Scientist: A phenylalanine on one of the target's strands sits in the middle of this site, with binder side chains gathered around its ring. The target is a Rieske (2Fe-2S) protein from Actinomycetota, and the design is a 69-residue minibinder.

The target's sequence is MRVSIGSLDDVPADHCVAVADGAAVAVRVDDGVVAFPNRCLHVGGALAGGRVWDGGLTCPNHFWRYRLSDGSHLGGSGSLPSYPTEVTATGEVYVELPDPQRQLSMRERLLAHAREWERGGRG

The starting design is QPSLQGHLEFLDWAKKELVRDDPEARRELNRFAARFQEIAAEPDPERKMARLRAFNRDFLAFVDRVRAR

The predicted pose of the binder on its target:
């Protein structure tokens, strides 16, 4: 899903900020924005407020560091996925986030099952 | 036991790039480096982690102050 995260001018270059209600972090790189999940690979702590230096983002909790260009963990293995971003001609920034899986209640699951059956196993 | 590689890299960058021509900031960084060495030598893993959390908070604030100059 495409989410507005405000003006490019409000995205810092020397640290990342929480965006999209804390689902992601963003940092300005040149005239663009780099966005990652707001979760460190270490123990899942928040990346928001992590400092950016020498082309990498340092998680504020335990100083794990990730390359801005591809999300790779610079001290080991693994990588953060990068979210696609867009900066419009007027400086508005959008981030493409995955659609969250919706947990269905039991009632909703039963209704969805009934609809599947009524559609005759669509092709 | 926690990896300290990120700390070593951050301290090295600060020495080379953050404090360059600022003698007061360089003196502060030297105190952080000494404090880090004491923490790295801490034998109790829980005490080491508690001291690292405090170090991380204080060091990030230091980085921010120097960058704001």
């Amino acid at each position: 899903m495409r989410v507005s995260i405000g003006s490019l001018d409000d995205v810092p270059a020397d640290h990342c900020v929480a965006v999209a209600d804390g689902a992601a972090v963003a940092v300005r790189v040149d005239d663009g924005v780099v966005a990652f999940p707001n979760r460190c690979l270490h123990v899942g702590g928040a990346l928001a407020g992590g400092r950016v230096w020498d082309g990498g983002l340092t998680c504020p909790n335990h100083f794990w560091r990730y390359r801005l260009s591809d999300g790779s963990h610079l001290g080991g293995s693994g990588s953060l996925p990068s979210y696609p971003t867009e900066v419009t001609a007027t400086g508005e920034v959008y981030v493409e986030l995955p659609d969250p899986q919706r947990q269905l209640s039991m009632r909703e699951r039963l209704l969805a099952h009934a609809r599947e059956w009524e559609r005759g196993g669509r092709g | 036991q926690p990896s300290l590689q990120g700390h070593l890299e951050f301290l090295d960058w600060a020495k080379k790039e953050l404090v360059r021509d600022d003698p007061e900031a360089r003196r502060e960084l030297n105190r952080f480096a000494a404090r880090f060495q004491e923490i790295a030598a801490e034998p109790d893993p829980e005490r080491k982690m508690a001291r690292l959390r405090a170090f991380n908070r204080d060091f990030l604030a230091f980085v921010d102050r120097v960058r704001a100059r």

How do they meet?

Colleague: That phenylalanine is target F63. From the binder's first helix, H7 touches it, F10 lies against it and target W53 and T58, and W13 rests on W53. From the third helix, N56, F59 and L60 also meet F63, with L60 reaching target R51 and P60 too. Binder N56, D64 and R67 supply polar links. All the structures and outcomes here come from computation, with nothing measured by experiment.

Scientist: The first step is F59T in the binder. Is that variant a poorer binder than the starting design?

Colleague: Yes, it is predicted to be far poorer. F59 lays its ring against target F63, and with threonine the binder has no reliable placement. A short, polar, branched side chain probably cannot fill the ring's space, and it suits a helix less well.

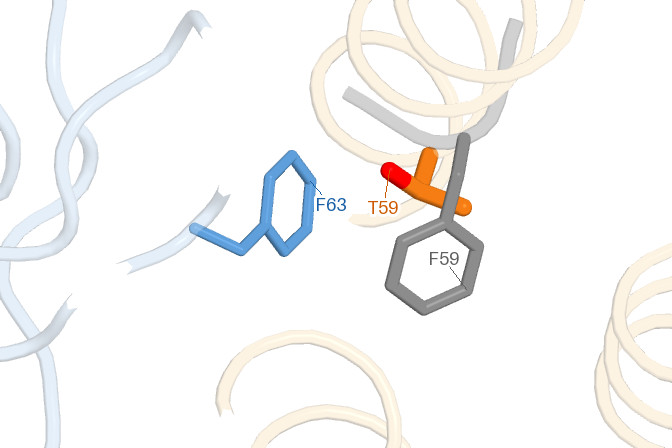
F59T beside target F63, with the old side chain in gray, the new one in orange and the target in blue. Only one of the repeated predictions is pictured each time, with dashes for its possible hydrogen bonds; the discussion ignores those that don't recur across predictions.

Scientist: Suppose the starting design acquires F59W. Which way would binding move?

Colleague: Sharply downward, the prediction says. Tryptophan is aromatic too, but no convincing complex emerges to show it meeting target F63. Since smaller and larger residues both lose, I infer that this spot is fitted to phenylalanine's size and shape.

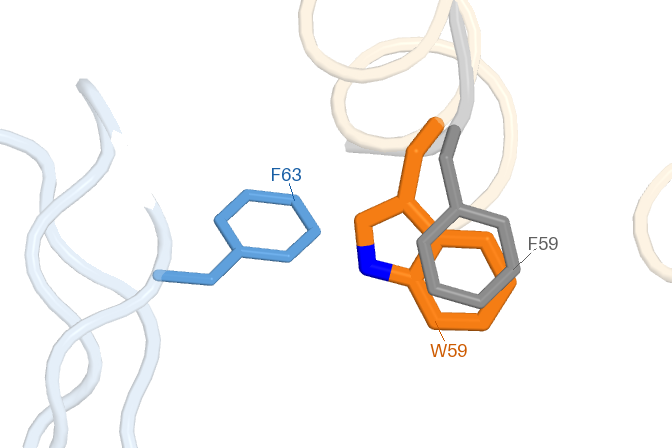
F59W near target F63, with the variant laid onto the earlier design's pose.

Scientist: Is the N56P variant a stronger or weaker binder than the start?

Colleague: Much weaker, as modelled. Binder N56 hydrogen-bonds to the backbone of target N61 and touches F63, whereas the variant's position is uncertain. Proline has no side-chain group to make that bond, and it may also distort the third helix.

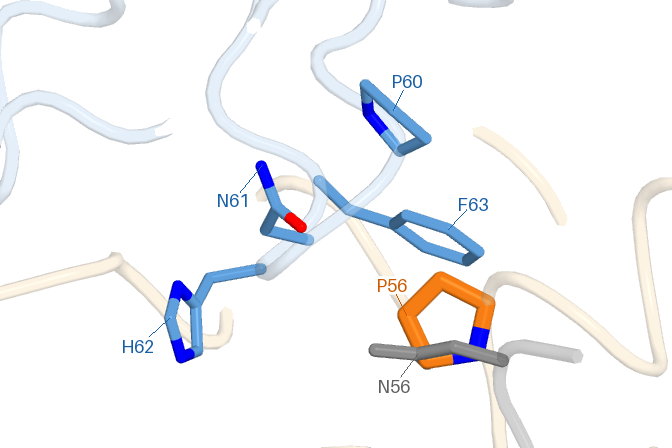
N56P superimposed on the earlier pose, with target P60, N61, H62 and F63.

Scientist: Would F10L be a gain or a loss for binding?

Colleague: A large predicted loss. Binder F10 spans target W53, T58 and F63, and with leucine the binder finds no dependable seat. Leucine is hydrophobic, but it presumably lacks the broad, flat face needed to cover that patch.

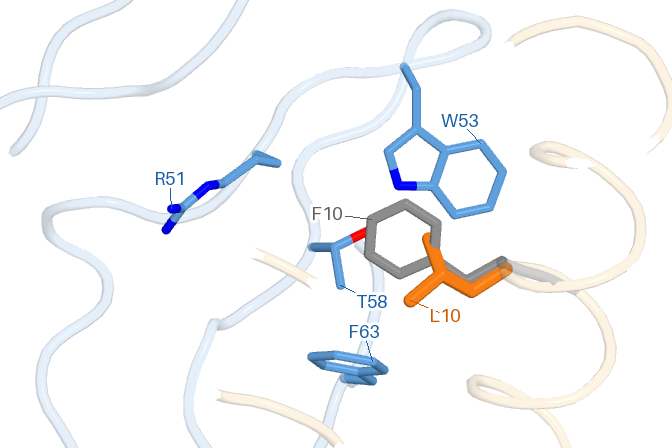
F10L overlaid on the earlier pose, with target R51, W53, T58 and F63.

Scientist: Is binding preserved in the R67Y variant?

Colleague: No, it is expected to fall greatly. R67, near the end of the binder's third helix, hydrogen-bonds to the backbones of target D14 and V52. The tyrosine variant cannot be placed with confidence. Arginine's flexible reach and multiple donors suit backbone carbonyls, and a rigid ring with one hydroxyl is probably a poor substitute.

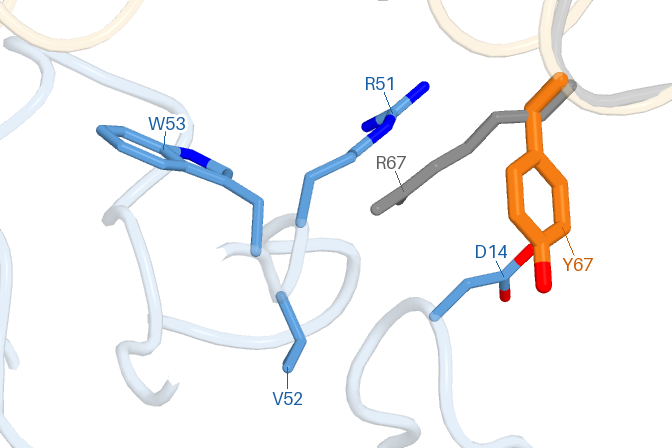
R67Y set onto the earlier pose, with target D14, R51, V52 and W53.

Scientist: Does F10N make a poorer binder than the starting design?

Colleague: Yes, far poorer by prediction. The binder gives up its ring against target W53, T58 and F63, and no clear bound arrangement remains. Asparagine is small and polar, so it would likely pay to shed water there while offering little packing in return.

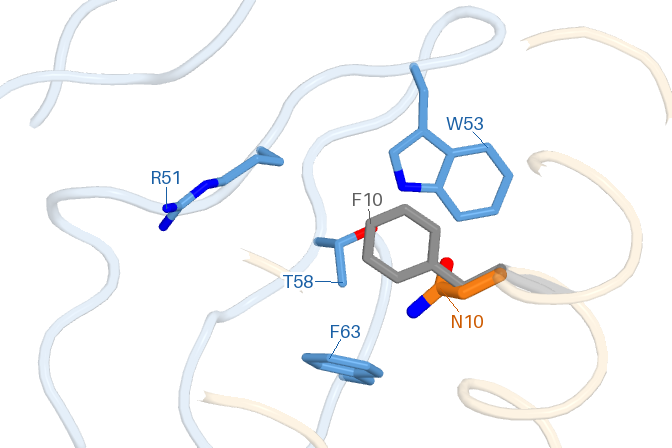
F10N laid onto the earlier pose, among target R51, W53, T58 and F63.

Scientist: If the design takes on S3A, in which direction would binding go?

Colleague: Upward, according to the prediction, so S3A is carried forward in the best design so far. Neither serine nor alanine makes a consistent target contact from this spot early in the first helix, so the contacts don't explain the gain. Alanine favors helices and might steady this one, but that is a guess.

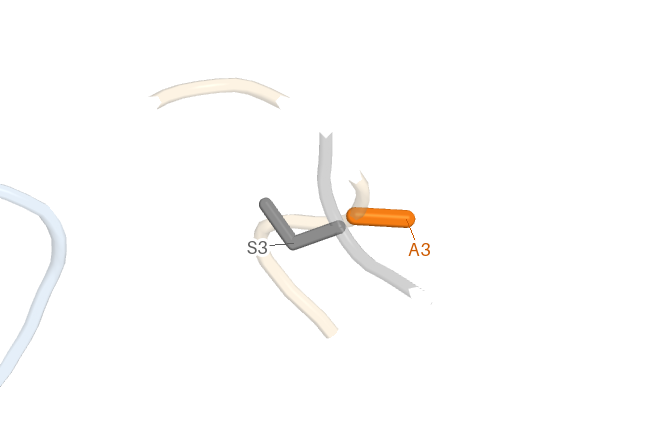
S3A in the binder, with no target residue close enough to be drawn.

Scientist: With D64N added, is the binder stronger or weaker than the best design so far?

Colleague: Its computed binding is much weaker. D64, on the third helix, forms a salt bridge with target R51, and the asparagine variant has no trustworthy docking position. The two side chains are nearly the same size, which suggests that the negative charge is what matters.

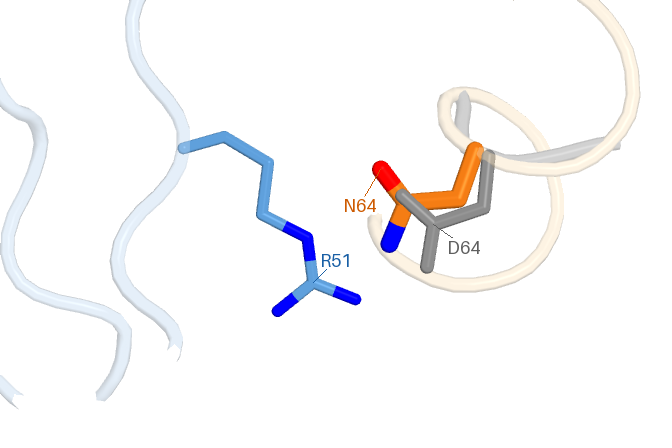
D64N superimposed on the earlier pose, beside target R51.

Scientist: Would N56R count as a gain or a loss?

Colleague: A predicted gain, and it joins S3A in the best design so far. Binder R56 keeps asparagine's hydrogen bond to the backbone of target N61 and its contact with F63, while adding packing against N61 and H62. The longer side chain seems able to lie along that target loop and still donate the bond.

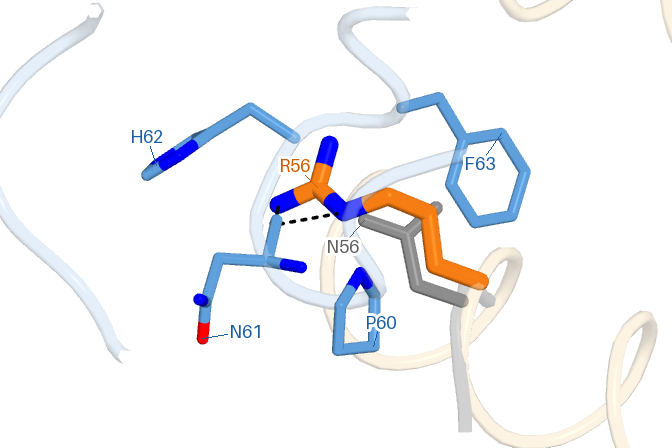
N56R with target P60, N61, H62 and F63.

Scientist: Does binding hold up under the replacement H7F?

Colleague: No, it drops steeply in the model. Phenylalanine touches target F63 as histidine does, and binder A3 even gains a contact with target H62, so the contacts leave the loss unexplained. Perhaps histidine's smaller ring or its polar nitrogens suit this position. An added contact evidently need not mean a better design.

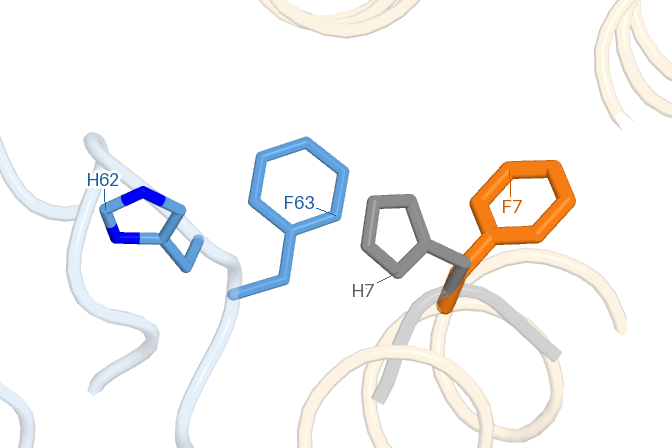
H7F with target H62 and F63.

Scientist: Is the F10M variant a poorer binder than the best design so far?

Colleague: Yes, the prediction puts it far behind. With methionine in place of the ring that meets target W53, T58 and F63, the complex becomes uncertain. Methionine is hydrophobic and adaptable, but a thin, flexible chain apparently cannot stand in for a flat ring between the target's aromatics.

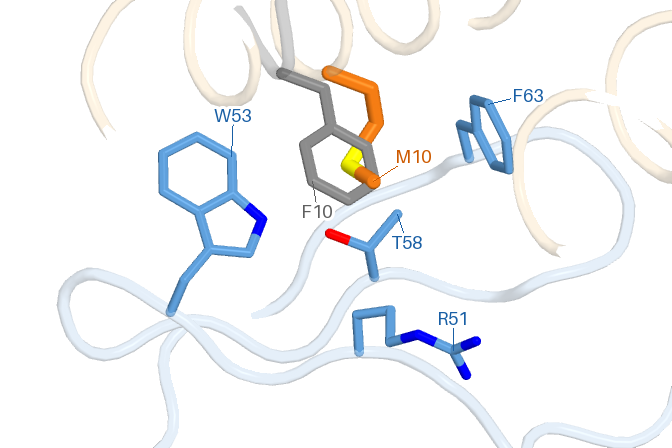
F10M among target R51, W53, T58 and F63.

Scientist: Imagine F10W instead. Where would binding move?

Colleague: Far downward, as computed. Tryptophan offers an aromatic face, yet there is no reliable fit in which it takes over the contacts with target W53, T58 and F63. Its double ring may be too bulky. Taken with leucine, asparagine and methionine, this points to a need for phenylalanine's particular shape.

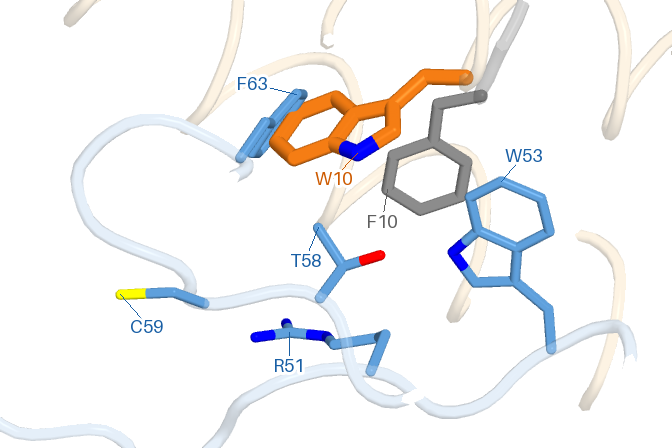
F10W overlaid on the earlier pose, with target R51, W53, T58, C59 and F63.

Scientist: Does G6S give a stronger or weaker binder?

Colleague: Neither, it is predicted to be about on par, and the best design so far keeps glycine. G6, in the binder's first helix, only grazes target F63, while serine hydrogen-bonds to that residue's backbone. The new bond may simply repay the cost of taking the hydroxyl out of water.

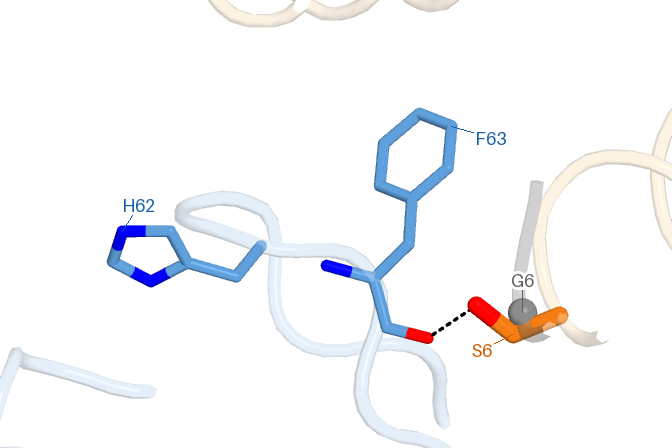
G6S beside target H62 and F63.

Scientist: With S3A and N56R now in place, would F10L be a gain or a loss?

Colleague: Again a large loss in predicted binding. Leucine still leaves the binder without a well-defined position, where phenylalanine lies across target W53, T58 and F63. The gains elsewhere do not appear to make that ring dispensable.

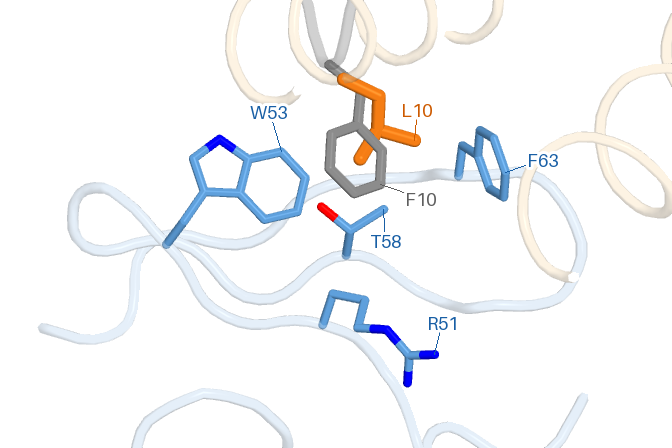
F10L with target R51, W53, T58 and F63.

Scientist: Is binding maintained with R67Q?

Colleague: No, modelled binding is greatly reduced. No credible complex shows glutamine inheriting arginine's bonds to the backbones of target D14 and V52. Glutamine can donate hydrogen bonds, but it is shorter and neutral. Along with the tyrosine step, this suggests that the site favors arginine's reach and charged tip together.

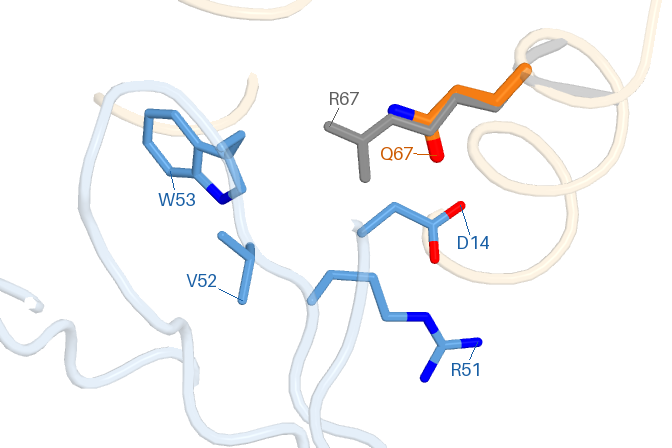
R67Q set onto the earlier pose, with target D14, R51, V52 and W53.

Scientist: Is W13M a poorer binder than the best design so far?

Colleague: Yes, it is expected to be much poorer. Binder W13 rests against target W53, and with methionine it is unclear how the two proteins sit together. The wide indole probably covers the target's tryptophan in a way that a narrow chain cannot.

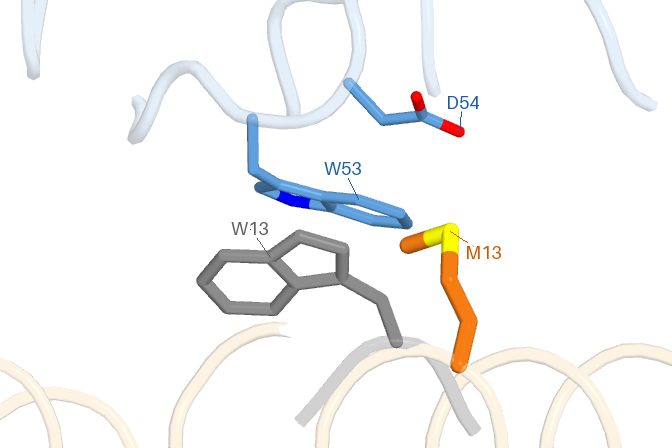
W13M laid onto the earlier pose, next to target W53 and D54.

Scientist: If the best design so far acquires R56G, which way does binding go?

Colleague: A long way down, by prediction. Binder R56 bonds to the backbone of target N61 and lies against N61, H62 and F63, whereas glycine merely brushes F63. Losing that hold on the loop is the likely cause, and glycine may loosen the helix as well.

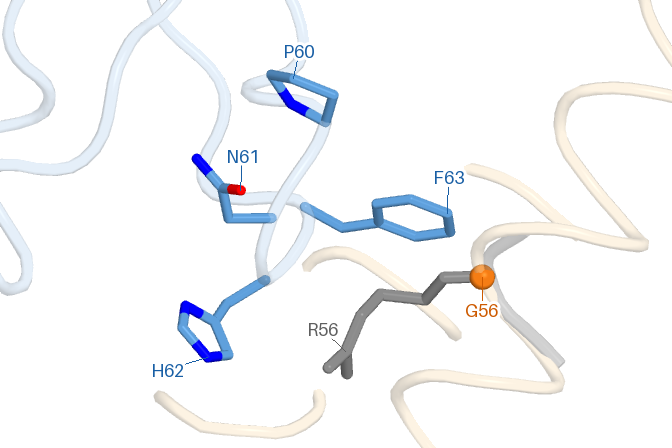
R56G with target P60, N61, H62 and F63.

Scientist: Is the H7R variant stronger or weaker?

Colleague: Far weaker in the prediction. Binder H7 sits against target F63, and arginine yields no settled binding arrangement. Its length and charge may be hard to accommodate there. Since phenylalanine also loses, a compact polar ring seems the best match among those tried.

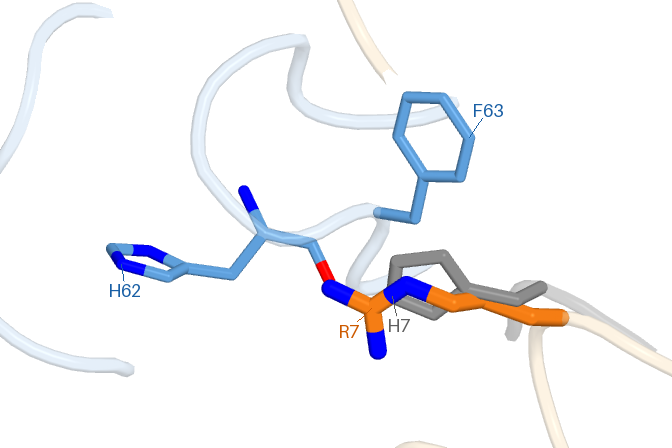
H7R superimposed on the earlier pose, with target H62 and F63.

Scientist: Which design comes out best overall?

Colleague: The one carrying S3A and N56R. It is predicted to bind far better than the start, and its interface is modelled with confidence.

Its sequence is QPALQGHLEFLDWAKKELVRDDPEARRELNRFAARFQEIAAEPDPERKMARLRAFRRDFLAFVDRVRAR

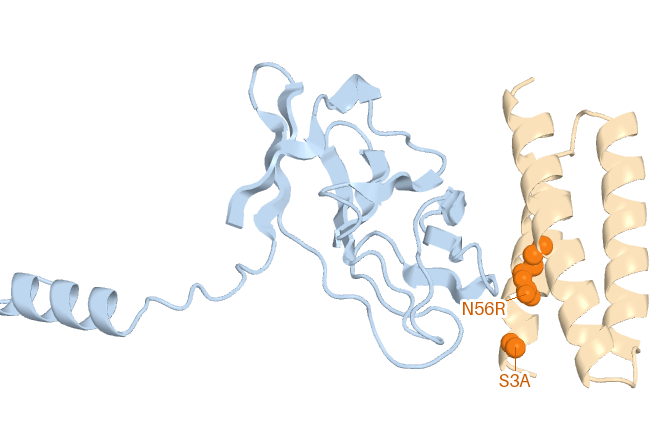
The whole final complex, with the target in pale blue, the binder in pale orange and the side chains changed by S3A and N56R as orange spheres.

Scientist: So what does this target want from a binder?

Colleague: The predictions favor closely fitted rings over target F63, T58 and W53. That means phenylalanine at binder positions 10 and 59, tryptophan at 13 and histidine at 7. Binder L60 packs alongside them, though no replacement tests it.

Around that core, they favor arginine at binder position 56 to follow the target's N61 and H62 loop, a negative charge at 64 facing target R51, and arginine at 67 to reach the backbones of target D14 and V52. Alanine is preferred to serine at binder position 3, while an extra hydrogen bond from position 6 brings no clear benefit.

They argue against shrinking or enlarging the rings, swapping them for flexible chains, neutralizing binder D64 or R67, and putting proline or glycine at position 56.